The target was Protein D2-like from Diaphorina citri.

Target sequence: MPDMYYTSMMIAPDIPTFENSSMRYYLHSLTINILGKDKDKTGEDLVEYMGPAPHAGTGDHRYIWLVFKQPAFLKDVKEPRIKKDSTKGRAQYKWWLFMRHHNLSKPEAATFFYSVHDDHAKAHHEKILKLENDAIFS

Starting antibody Fv (heavy chain H: and light chain L:, each numbered sequentially): VH: QVQLKQSGPGLVQPSQSLSITCTVSGFSLTSSSVHWVRQSPGKGLEWLGVIGSGGGTAYNTPFTSRLSINKDNSKSQVFFKMNSLQSNDTAIYYCARTDILDLDAIDYWGQGTLVTVSA VL: DILLTQSPVILSVSPGERVSFSCRASQSDDLIEHWYQQRTNGSPRLLIKYMWPQNDGIPSRFSGSGSGTDFTLSINSVESEDIADYYCQQSIFNPLTFGAGTKLELK

Folding the sequences together gives this model.
């Protein structure tokens, strides 16, 4: 649908673990005003993509990719922007409130995948922990 | 087409164990979570625990020492086992699913298994 | 644990009337609330998940609303097939919790 706008989001519910999901949902990506059909893929990143980096010993983590059809172009979006190397505001993200505020309906498309801790995730995870320690947790 | 079918009824003696098998069809256990909920006049609907699509489990705190949930993805079966039943464990026990995309809404329920623990 | 308080315990109405079911949460964390219908001898049936329009088989006369701690299920014109118990449920944090239910009956 070439004149339709879409919102794309990636969230992770199994934070810190499936058994203890007290920090769900972690927001990995949020892009709005994506023009339908590939003629112009210049949507606005509200939350820049942060790849999966699950902690060691926490088992499988789900990552859920959601695409929503927008009722119109979203103007004057007040939600805070989050850069790719920032974790502030990503944990305990209330994605349903974003949807309600912007009149997004149920997802048009959805998929998921699993990720587990590995050596590649270890370096990314250590970088993220350093950023969090600088902000709030002593 | 989505269906959860529970194994038969239970008359259980005090301090014995309860086992229920939930056989699912129309969906994969690798893309859904299965919850266990019981319903009694005294406590209403009470969440007992869940087994996730990846095999992780979470249990309601009062049941952690006596409840075990397992599954066999290839057989499309979820196994519920609860030990040390008392008379106040008399209830209808349900298995029920949450699709990964349904905000942990429990969208399909089994038919229920009435479990009576004799006094 | 998050307590969900439903009121009233019983709603008694005539066919065609509008009814509302109340659910109040013990915490104001902007929870996701779902609503279930349970007919006599039946299993619970999901009616409303977080106020989204429901999929197949759910009549449009059912709607959900609310925010903060207060959530409402509405039927804008009650039909005889709506006689059932109705439960709210929160799903953000374990343990998942349900309200005690509201019974809908016809006069």
């Amino acid at each position: 649908m070439p004149d339709m706008y879409y919102t794309s989001m990636m969230i992770a519910p199994d934070i810190p673990t499936f058994e203890n999901s007290s920090m769900r949902y972690y927001l990995h990506s949020l892009t709005i005003n994506i023009l339908g059909k590939d003629k112009d893929k210049t949507g606005e990143d509200l939350v820049e993509y942060m790849g999966p980096a699950p902690h060691a010993g926490t088992g499988d983590h789900r990552y859920i990719w959601l695409v929503f059809k927008q009722p119109a172009f979203l103007k004057d979006v007040k939600e805070p922007r989050i850069k790719k190397d920032s974790t502030k505001g990503r944990a305990q993200y209330k994605w349903w409130l974003f949807m309600r505020h912007h009149n997004l309906s149920k997802p048009e498309a959805a998929t998921f995948f699993y990720s587990v801790h590995d050596d590649h995730a270890k370096a990314h995870h250590e970088k993220i922990l350093k950023l969090e320690n600088d902000a709030i947790f002593s | 087409q989505v269906q959860l079918k529970q194994s038969g009824p239970g008359l259980v003696q005090p301090s014995q164990s309860l086992s229920i098998t939930c056989t699912v069809s129309g969906f994969s256990l690798t893309s859904s979570s299965v919850h266990w909920v019981r319903q009694s006049p005294g406590k209403g609907l009470e969440w007992l625990g869940v087994i996730g699509s990846g095999g992780g489990t979470a249990y309601n705190t009062p049941f952690t020492s006596r409840l075990s949930i397992n599954k066999d993805n290839s057989k499309s079966q979820v196994f519920f086992k609860m030990n040390s039943l008392q008379s106040n464990d008399t209830a209808i026990y349900y298995c029920a699913r949450t699709d990964i995309l349904d905000l942990d809404a429990i969208d399909y329920w089994g038919q229920g298994t009435l479990v009576t623990v004799s006094a | 644990d998050i307590l969900l308080t439903q009121s009233p315990v019983i709603l008694s109405v005539s066919p065609g009337e509008r009814v509302s079911f109340s659910c109040r949460a013990s915490q104001s964390d902007d929870l996701i609330e779902h609503w279930y219908q349970q007919r006599t001898n039946g299993s619970p049936r999901l009616l409303i998940k977080y106020m989204w329009p429901q999929n197949d088989g759910i009549p449009s006369r059912f709607s959900g609303s609310g925010s903060g701690t207060d959530f409402t299920l509405s039927i804008n014109s009650v039909e005889s097939e709506d006689i059932a118990d109705y439960y709210c449920q929160q799903s953000i944090f374990n343990p998942l919790t349900f309200g005690a239910g509201t019974k809908l009956e016809l006069k």

All structures and effects on binding described here came from computational prediction, not from measurements at the bench.

## Design 1: L:Asp29 to Asn

L:Asp29 in CDR-L1, which hydrogen-bonded through its backbone to target Lys94, was swapped for Asn. Predicted binding was unchanged, and the starting design remained the parent, the best so far. Asn29 only grazed Lys94, suggesting that neither the hydrogen bond nor the negative charge contributed much.

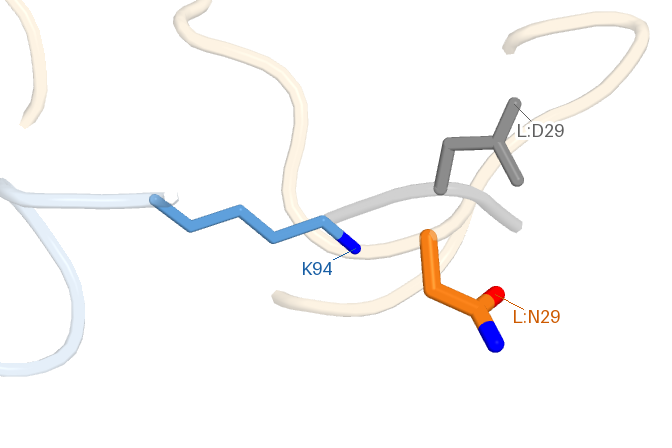
L:Asp29 to Asn beside target Lys94, with the old side chain in gray, the new one in orange and the target in blue. Each close-up shows one of several predicted models, with close polar atoms joined by dashes; the text counts only contacts that most of the models share.

## Design 2: H:Leu103 to Met

H:Leu103 in CDR-H3 rested against Trp95 in a target helix and was changed to Met. The swap was predicted to be tolerated, without a gain, and was not kept. Methionine met the same tryptophan, so either hydrophobic side chain apparently served.

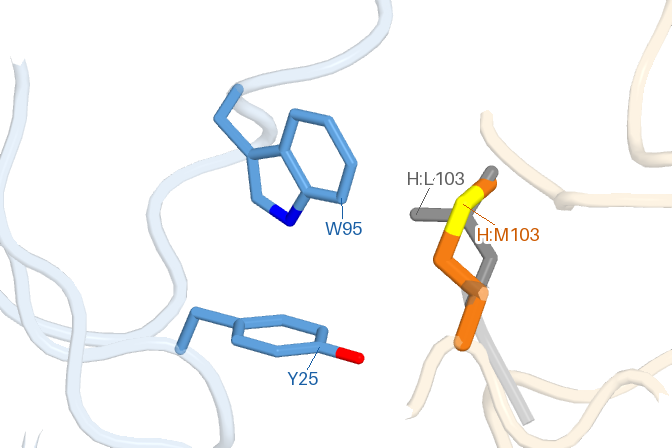
H:Leu103 to Met, with target Tyr25 and Trp95.

## Design 3: H:Ala58 to His

In CDR-H2, His replaced H:Ala58, which lay against Glu19 in a target loop. Predicted affinity fell, and the parent stood. Histidine kept that contact and added a hydrogen bond to the Glu19 backbone, so the contacts did not explain the loss.

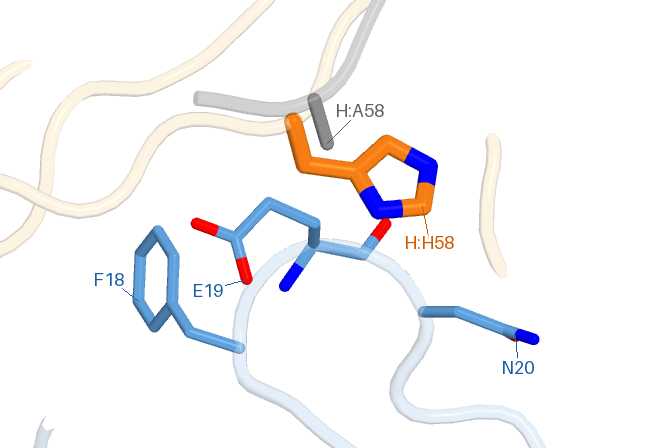
H:Ala58 to His near target Phe18, Glu19 and Asn20.

## Design 4: H:Val50 to Thr and L:Asp30 to Val

H:Val50 in CDR-H2, packed against target Phe18, became Thr. Alongside it, Val replaced L:Asp30 in CDR-L1, which touched target Leu97 and made a backbone hydrogen bond to target Trp96. Together they left predicted binding about the same, and neither was retained.

Thr50 hardly reached Phe18, and Val30 had no lasting contact. L:Asp29 and L:Leu31 picked up contacts with Trp96 while L:Ile32 lost its own, so a rearranged loop may have offset the losses.

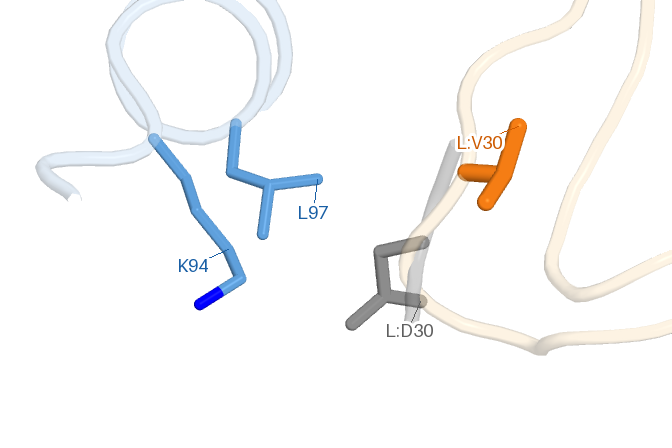
L:Asp30 to Val, with target Lys94 and Leu97.

## Design 5: L:Ile32 to Leu

L:Ile32 in CDR-L1 leaned on target Trp96 and was swapped for its isomer Leu. Predicted affinity held level, leaving the parent in place. Leucine reached target Trp95 as well, but simply touching both rings seemed insufficient for a gain.

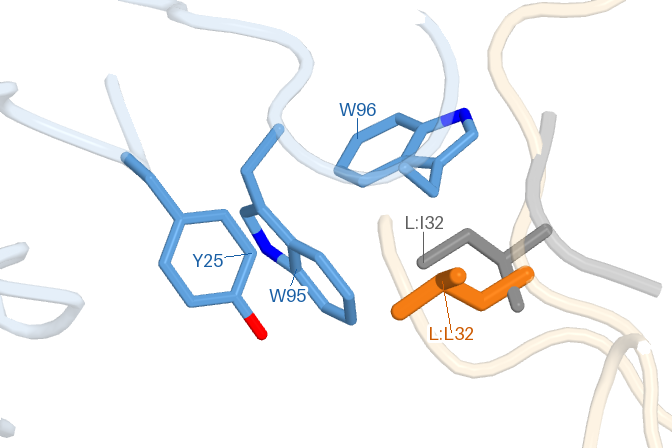
L:Ile32 to Leu beside target Tyr25, Trp95 and Trp96.

## Design 6: L:Ile32 to Tyr

The same L:Ile32, against target Trp96, was next changed to Tyr. This was predicted to strengthen binding, and the design became the parent.

Tyr32 contacted target Trp95 and Trp96, and H:Leu103 gained contacts with target Ile64 and Leu66. Since leucine had also reached both tryptophans, the benefit probably came from the broad aromatic ring, its hydroxyl, or the accompanying change in heavy-chain packing.

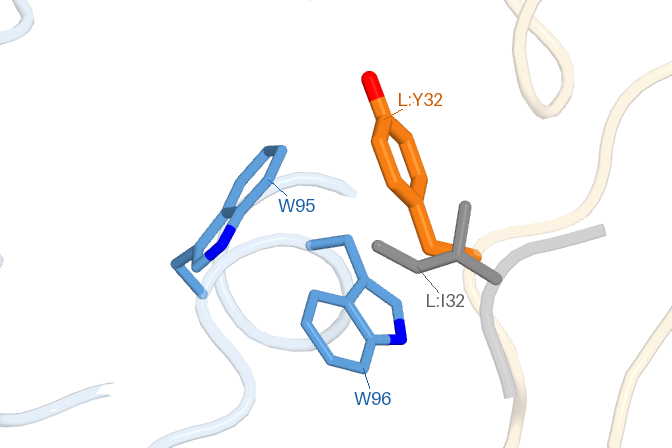
L:Ile32 to Tyr, with target Trp95 and Trp96.

## Design 7: H:Leu101 to Val

H:Leu101 in CDR-H3, in contact with Ala110 on a target strand, was shortened to Val. Predicted binding was essentially unchanged, so Leu stayed. Valine settled against target Ile64 instead, apparently trading one hydrophobic contact for another of similar worth.

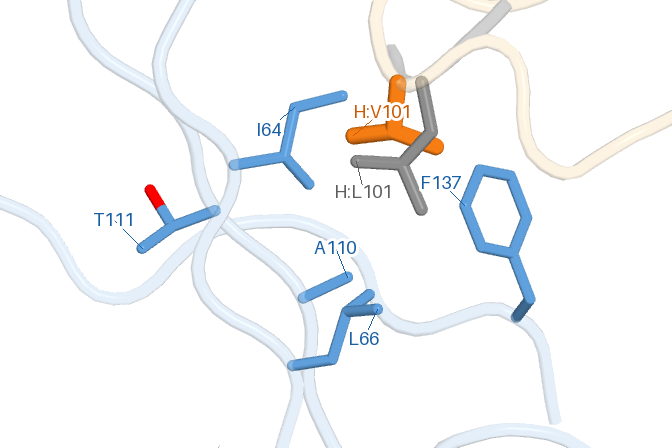
H:Leu101 to Val among target Ile64, Leu66, Ala110 and Thr111.

## Design 8: H:Ser53 to Gly and L:Trp52 to Phe

Gly replaced H:Ser53 in CDR-H2, a hydrogen-bond partner of target Tyr114, and Phe replaced L:Trp52 in CDR-L2, which touched target Trp95, Met99 and Ser105. The pair was predicted to be tolerated but was not carried forward.

Gly53 lost the hydrogen bond, Phe52 kept only Met99, and L:Tyr50 shifted from target Trp96 to Trp95. The lost contacts may have been minor or partly compensated.

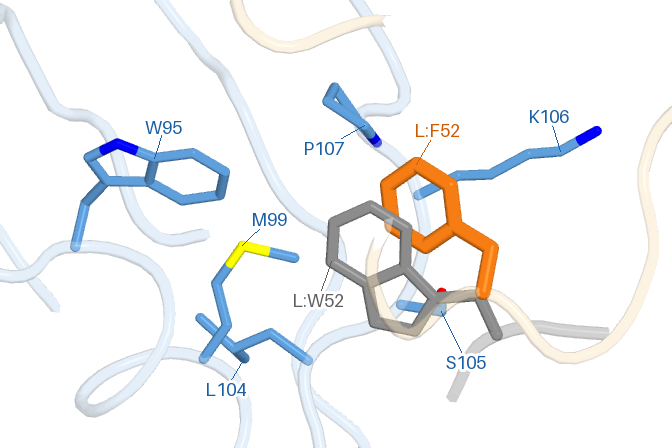
L:Trp52 to Phe, with target Trp95, Met99 and the loop from Leu104 to Pro107.

## Design 9: H:Ser53 to Asn and L:Tyr32 to Phe

H:Ser53, hydrogen-bonded to target Tyr114, became Asn, while L:Tyr32, against target Trp95 and Trp96, became Phe. Predicted binding was reduced, and both swaps were dropped.

Asn53 kept its hydrogen bond, but Phe32 no longer reached Trp95. Nearby, L:Tyr50 lost target Trp96 and L:Asp29 lost its bond to target Lys94. The tyrosine hydroxyl may have helped position this region, although neither swap was tested alone.

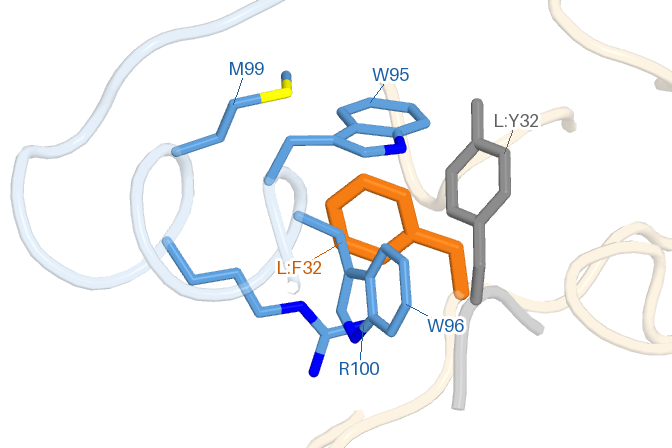
L:Tyr32 to Phe near target Trp95, Trp96, Met99 and Arg100.

## Design 10: H:Gly54 to Arg and H:Gly56 to Arg

Two CDR-H2 glycines were swapped for Arg. H:Gly54 had made a backbone hydrogen bond to target Tyr114, and H:Gly56 had only brushed target Phe18 and Glu19. Predicted affinity rose, and both arginines entered the parent.

Arg54 formed a salt bridge with target Asp60 and lay against Tyr114. Arg56 paired with Glu19, contacted Phe18 and hydrogen-bonded to the backbone of target Thr58 and Asp60. H:Leu101 also gained target Thr111 and Phe112. Long, positive side chains likely suited these acidic loops, though the share of each remained unknown.

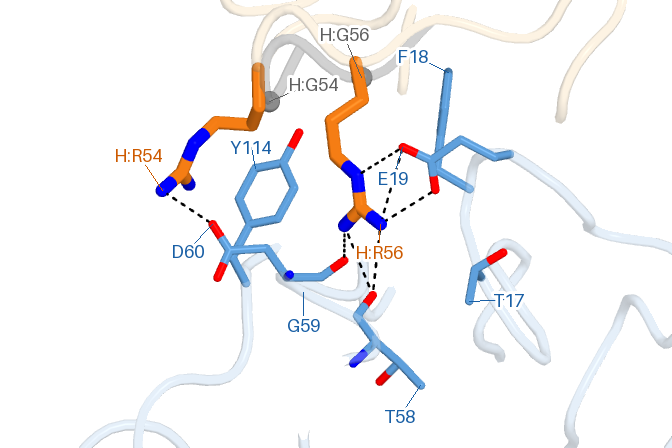
H:Gly54 to Arg and H:Gly56 to Arg, with target Phe18, Glu19, Thr58, Asp60 and Tyr114.

## Design 11: H:Ser53 to Asp

H:Ser53, still hydrogen-bonded to target Tyr114, was changed to Asp. There was no clear change in predicted affinity, and the parent was kept. Aspartate also bonded to Tyr114, and its charge seemed to add nothing here.

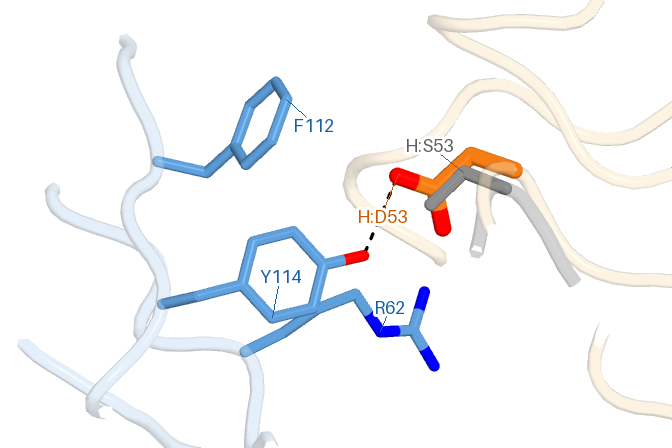
H:Ser53 to Asp beside target Arg62, Phe112 and Tyr114.

## Design 12: H:Gly52 to Tyr

Tyr replaced H:Gly52 in CDR-H2, which made only glancing contact with target Phe18. The swap was predicted to weaken binding and was discarded.

The new ring met Phe18, and CDR-H3 gained contacts. However, H:Val50 lost Phe18, while H:Ser53 and H:Arg56 lost hydrogen bonds to target Tyr114 and Thr58, respectively. The added bulk probably displaced neighbors that were already well seated.

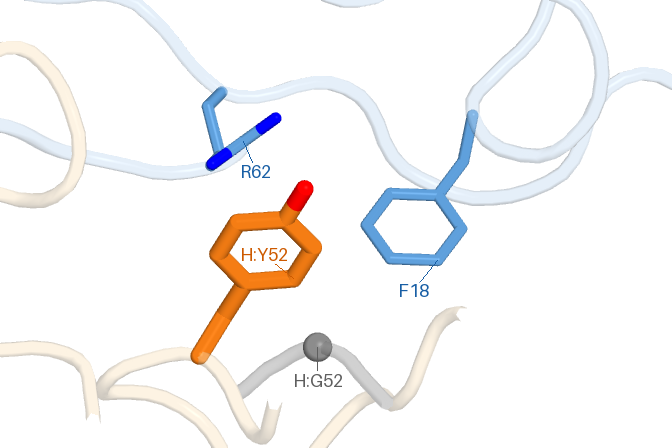
H:Gly52 to Tyr, with target Phe18 and Arg62.

## Design 13: H:Val50 to Asp

H:Val50, against the ring of target Phe18, was swapped for Asp. This was predicted to be damaging, so Val stayed. Asp50 scarcely met Phe18, and L:Ile92 lost contact with target Tyr25. Threonine had also loosened the Phe18 contact in design 4 without a net penalty, so placing a charge beside a nonpolar ring was the likelier cost.

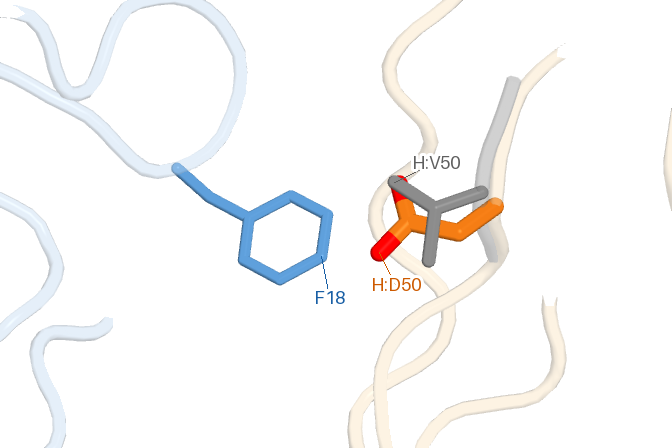
H:Val50 to Asp next to target Phe18.

## Design 14: H:Arg54 to Tyr and L:Ser91 to Asn

H:Arg54, salt-bridged to target Asp60 and resting on target Tyr114, became Tyr. L:Ser91 in CDR-L3, just within reach of target Arg24, became Asn. Predicted affinity fell, and neither was kept.

Tyr54 still touched both partners but could not form the salt bridge, and Asn91 remained peripheral. Among several CDR-H3 shifts, H:Asp104 lost a salt bridge to target Arg24 while H:Asp102 gained one to target Arg62. Losing the charge at H:54 was a plausible cause, but the paired swaps left this open.

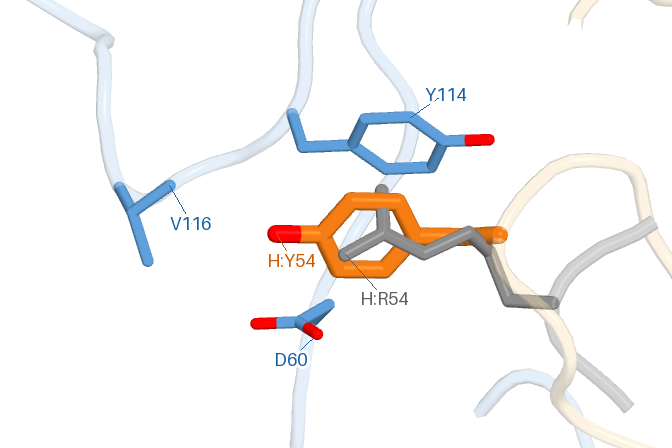
H:Arg54 to Tyr, with target Asp60, Tyr114 and Val116.

## Design 15: L:Tyr32 to Glu

Glu replaced L:Tyr32, which spanned target Trp95 and Trp96. Predicted binding was reduced, and the parent kept Tyr. Glutamate reached only Trp96, and both H:Asp104 and L:Ile92 lost target Tyr25. A carboxylate, which is costly to remove from water, was probably a poor substitute for a ring against these tryptophans.

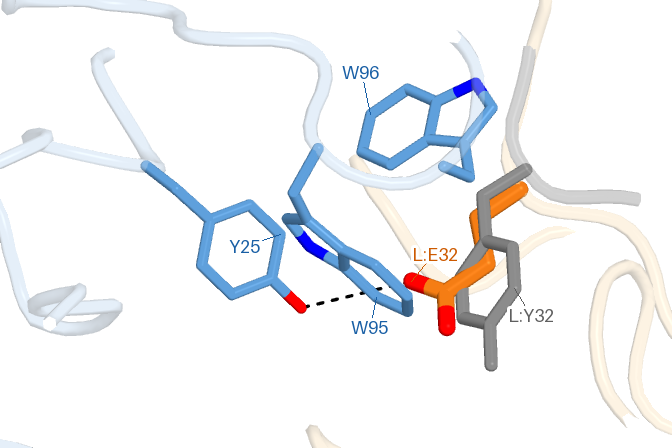
L:Tyr32 to Glu near target Tyr25, Trp95 and Trp96.

## Design 16: H:Ser33 to Asp

H:Ser33 in CDR-H1 had no consistent contact with the target and was changed to Asp. The swap was predicted to be advantageous, making this design the parent.

Asp33 formed a salt bridge with target Arg62, while H:Asp104 gave up its own to that residue. H:Ile100 took over target Ile64 from H:Leu103, and H:Arg56 gained target Gly59. Position H:33 may have offered better geometry for pairing with the arginine.

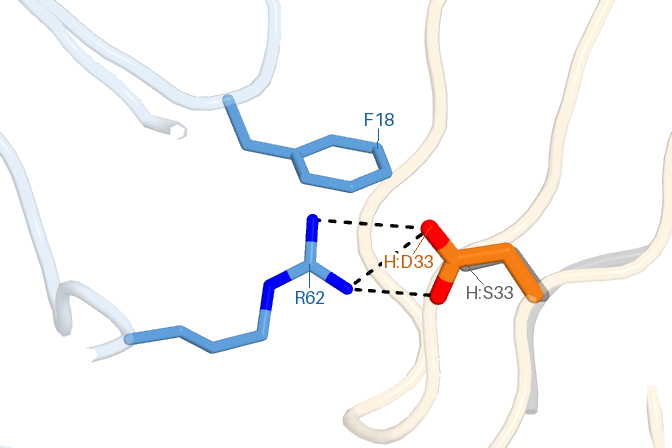
H:Ser33 to Asp, with target Phe18 and Arg62.

## Design 17: H:Leu103 to Gly

H:Leu103, now packed against target Trp95 and Pro107, was swapped for Gly. The change was predicted to weaken binding and was not adopted. Glycine made no stable contact. With methionine tolerated earlier, this suggested a need for hydrophobic bulk, though extra loop flexibility may also have mattered.

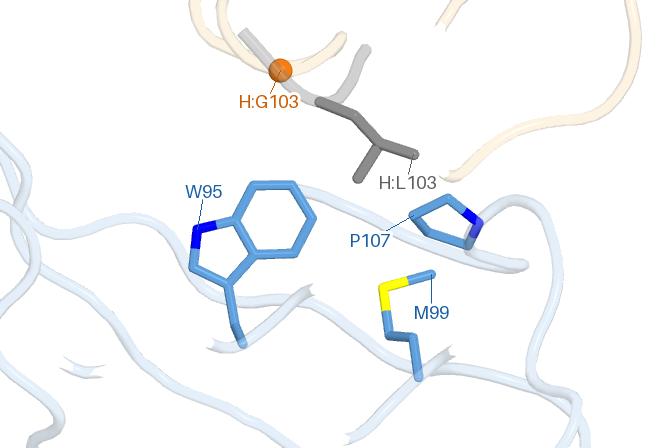
H:Leu103 to Gly beside target Trp95, Met99 and Pro107.

## Final design

Design 16 was the best overall, with predicted binding greatly improved over the start. It carried L:Ile32 to Tyr, H:Gly54 to Arg, H:Gly56 to Arg and H:Ser33 to Asp, and its interface was modelled with confidence.

Final sequence: VH: QVQLKQSGPGLVQPSQSLSITCTVSGFSLTSSDVHWVRQSPGKGLEWLGVIGSRGRTAYNTPFTSRLSINKDNSKSQVFFKMNSLQSNDTAIYYCARTDILDLDAIDYWGQGTLVTVSA VL: DILLTQSPVILSVSPGERVSFSCRASQSDDLYEHWYQQRTNGSPRLLIKYMWPQNDGIPSRFSGSGSGTDFTLSINSVESEDIADYYCQQSIFNPLTFGAGTKLELK

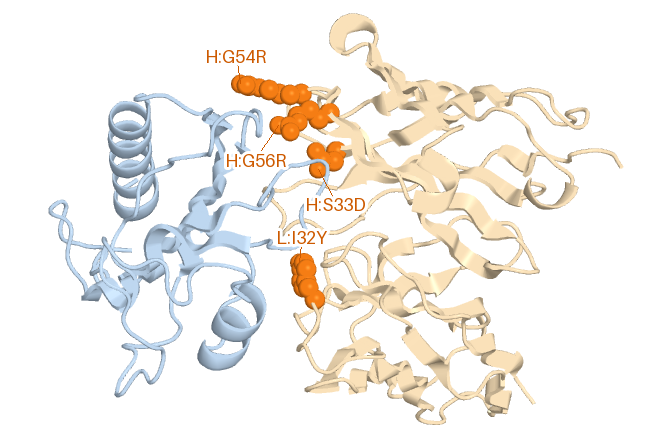
The final complex, with the target in pale blue, the binder in pale orange and the side chains that differ from the start as orange spheres.

## What the predictions favored

At target Trp95 and Trp96, the predictions favored aromatic and hydrophobic cover, with Tyr at L:32 and Leu or Met at H:103. Hydrophobic H:Ile100 and H:Leu101 covered the target strands around Ile64 and Phe112. The target's charged residues favored opposite charges: arginines at H:54 and H:56, introduced together, for Asp60 and Glu19, and Asp at H:33 for Arg62. Beside target Phe18, a small uncharged residue suited H:50, and Gly suited H:52.

Positions L:29, H:53 and H:101 accepted modest swaps. The predictions argued against acidic side chains facing aromatic rings at H:50 and L:32, added bulk at H:52 and H:58, and removal of the side chain at H:103. A new contact alone did not ensure a predicted gain, particularly when neighboring residues lost theirs.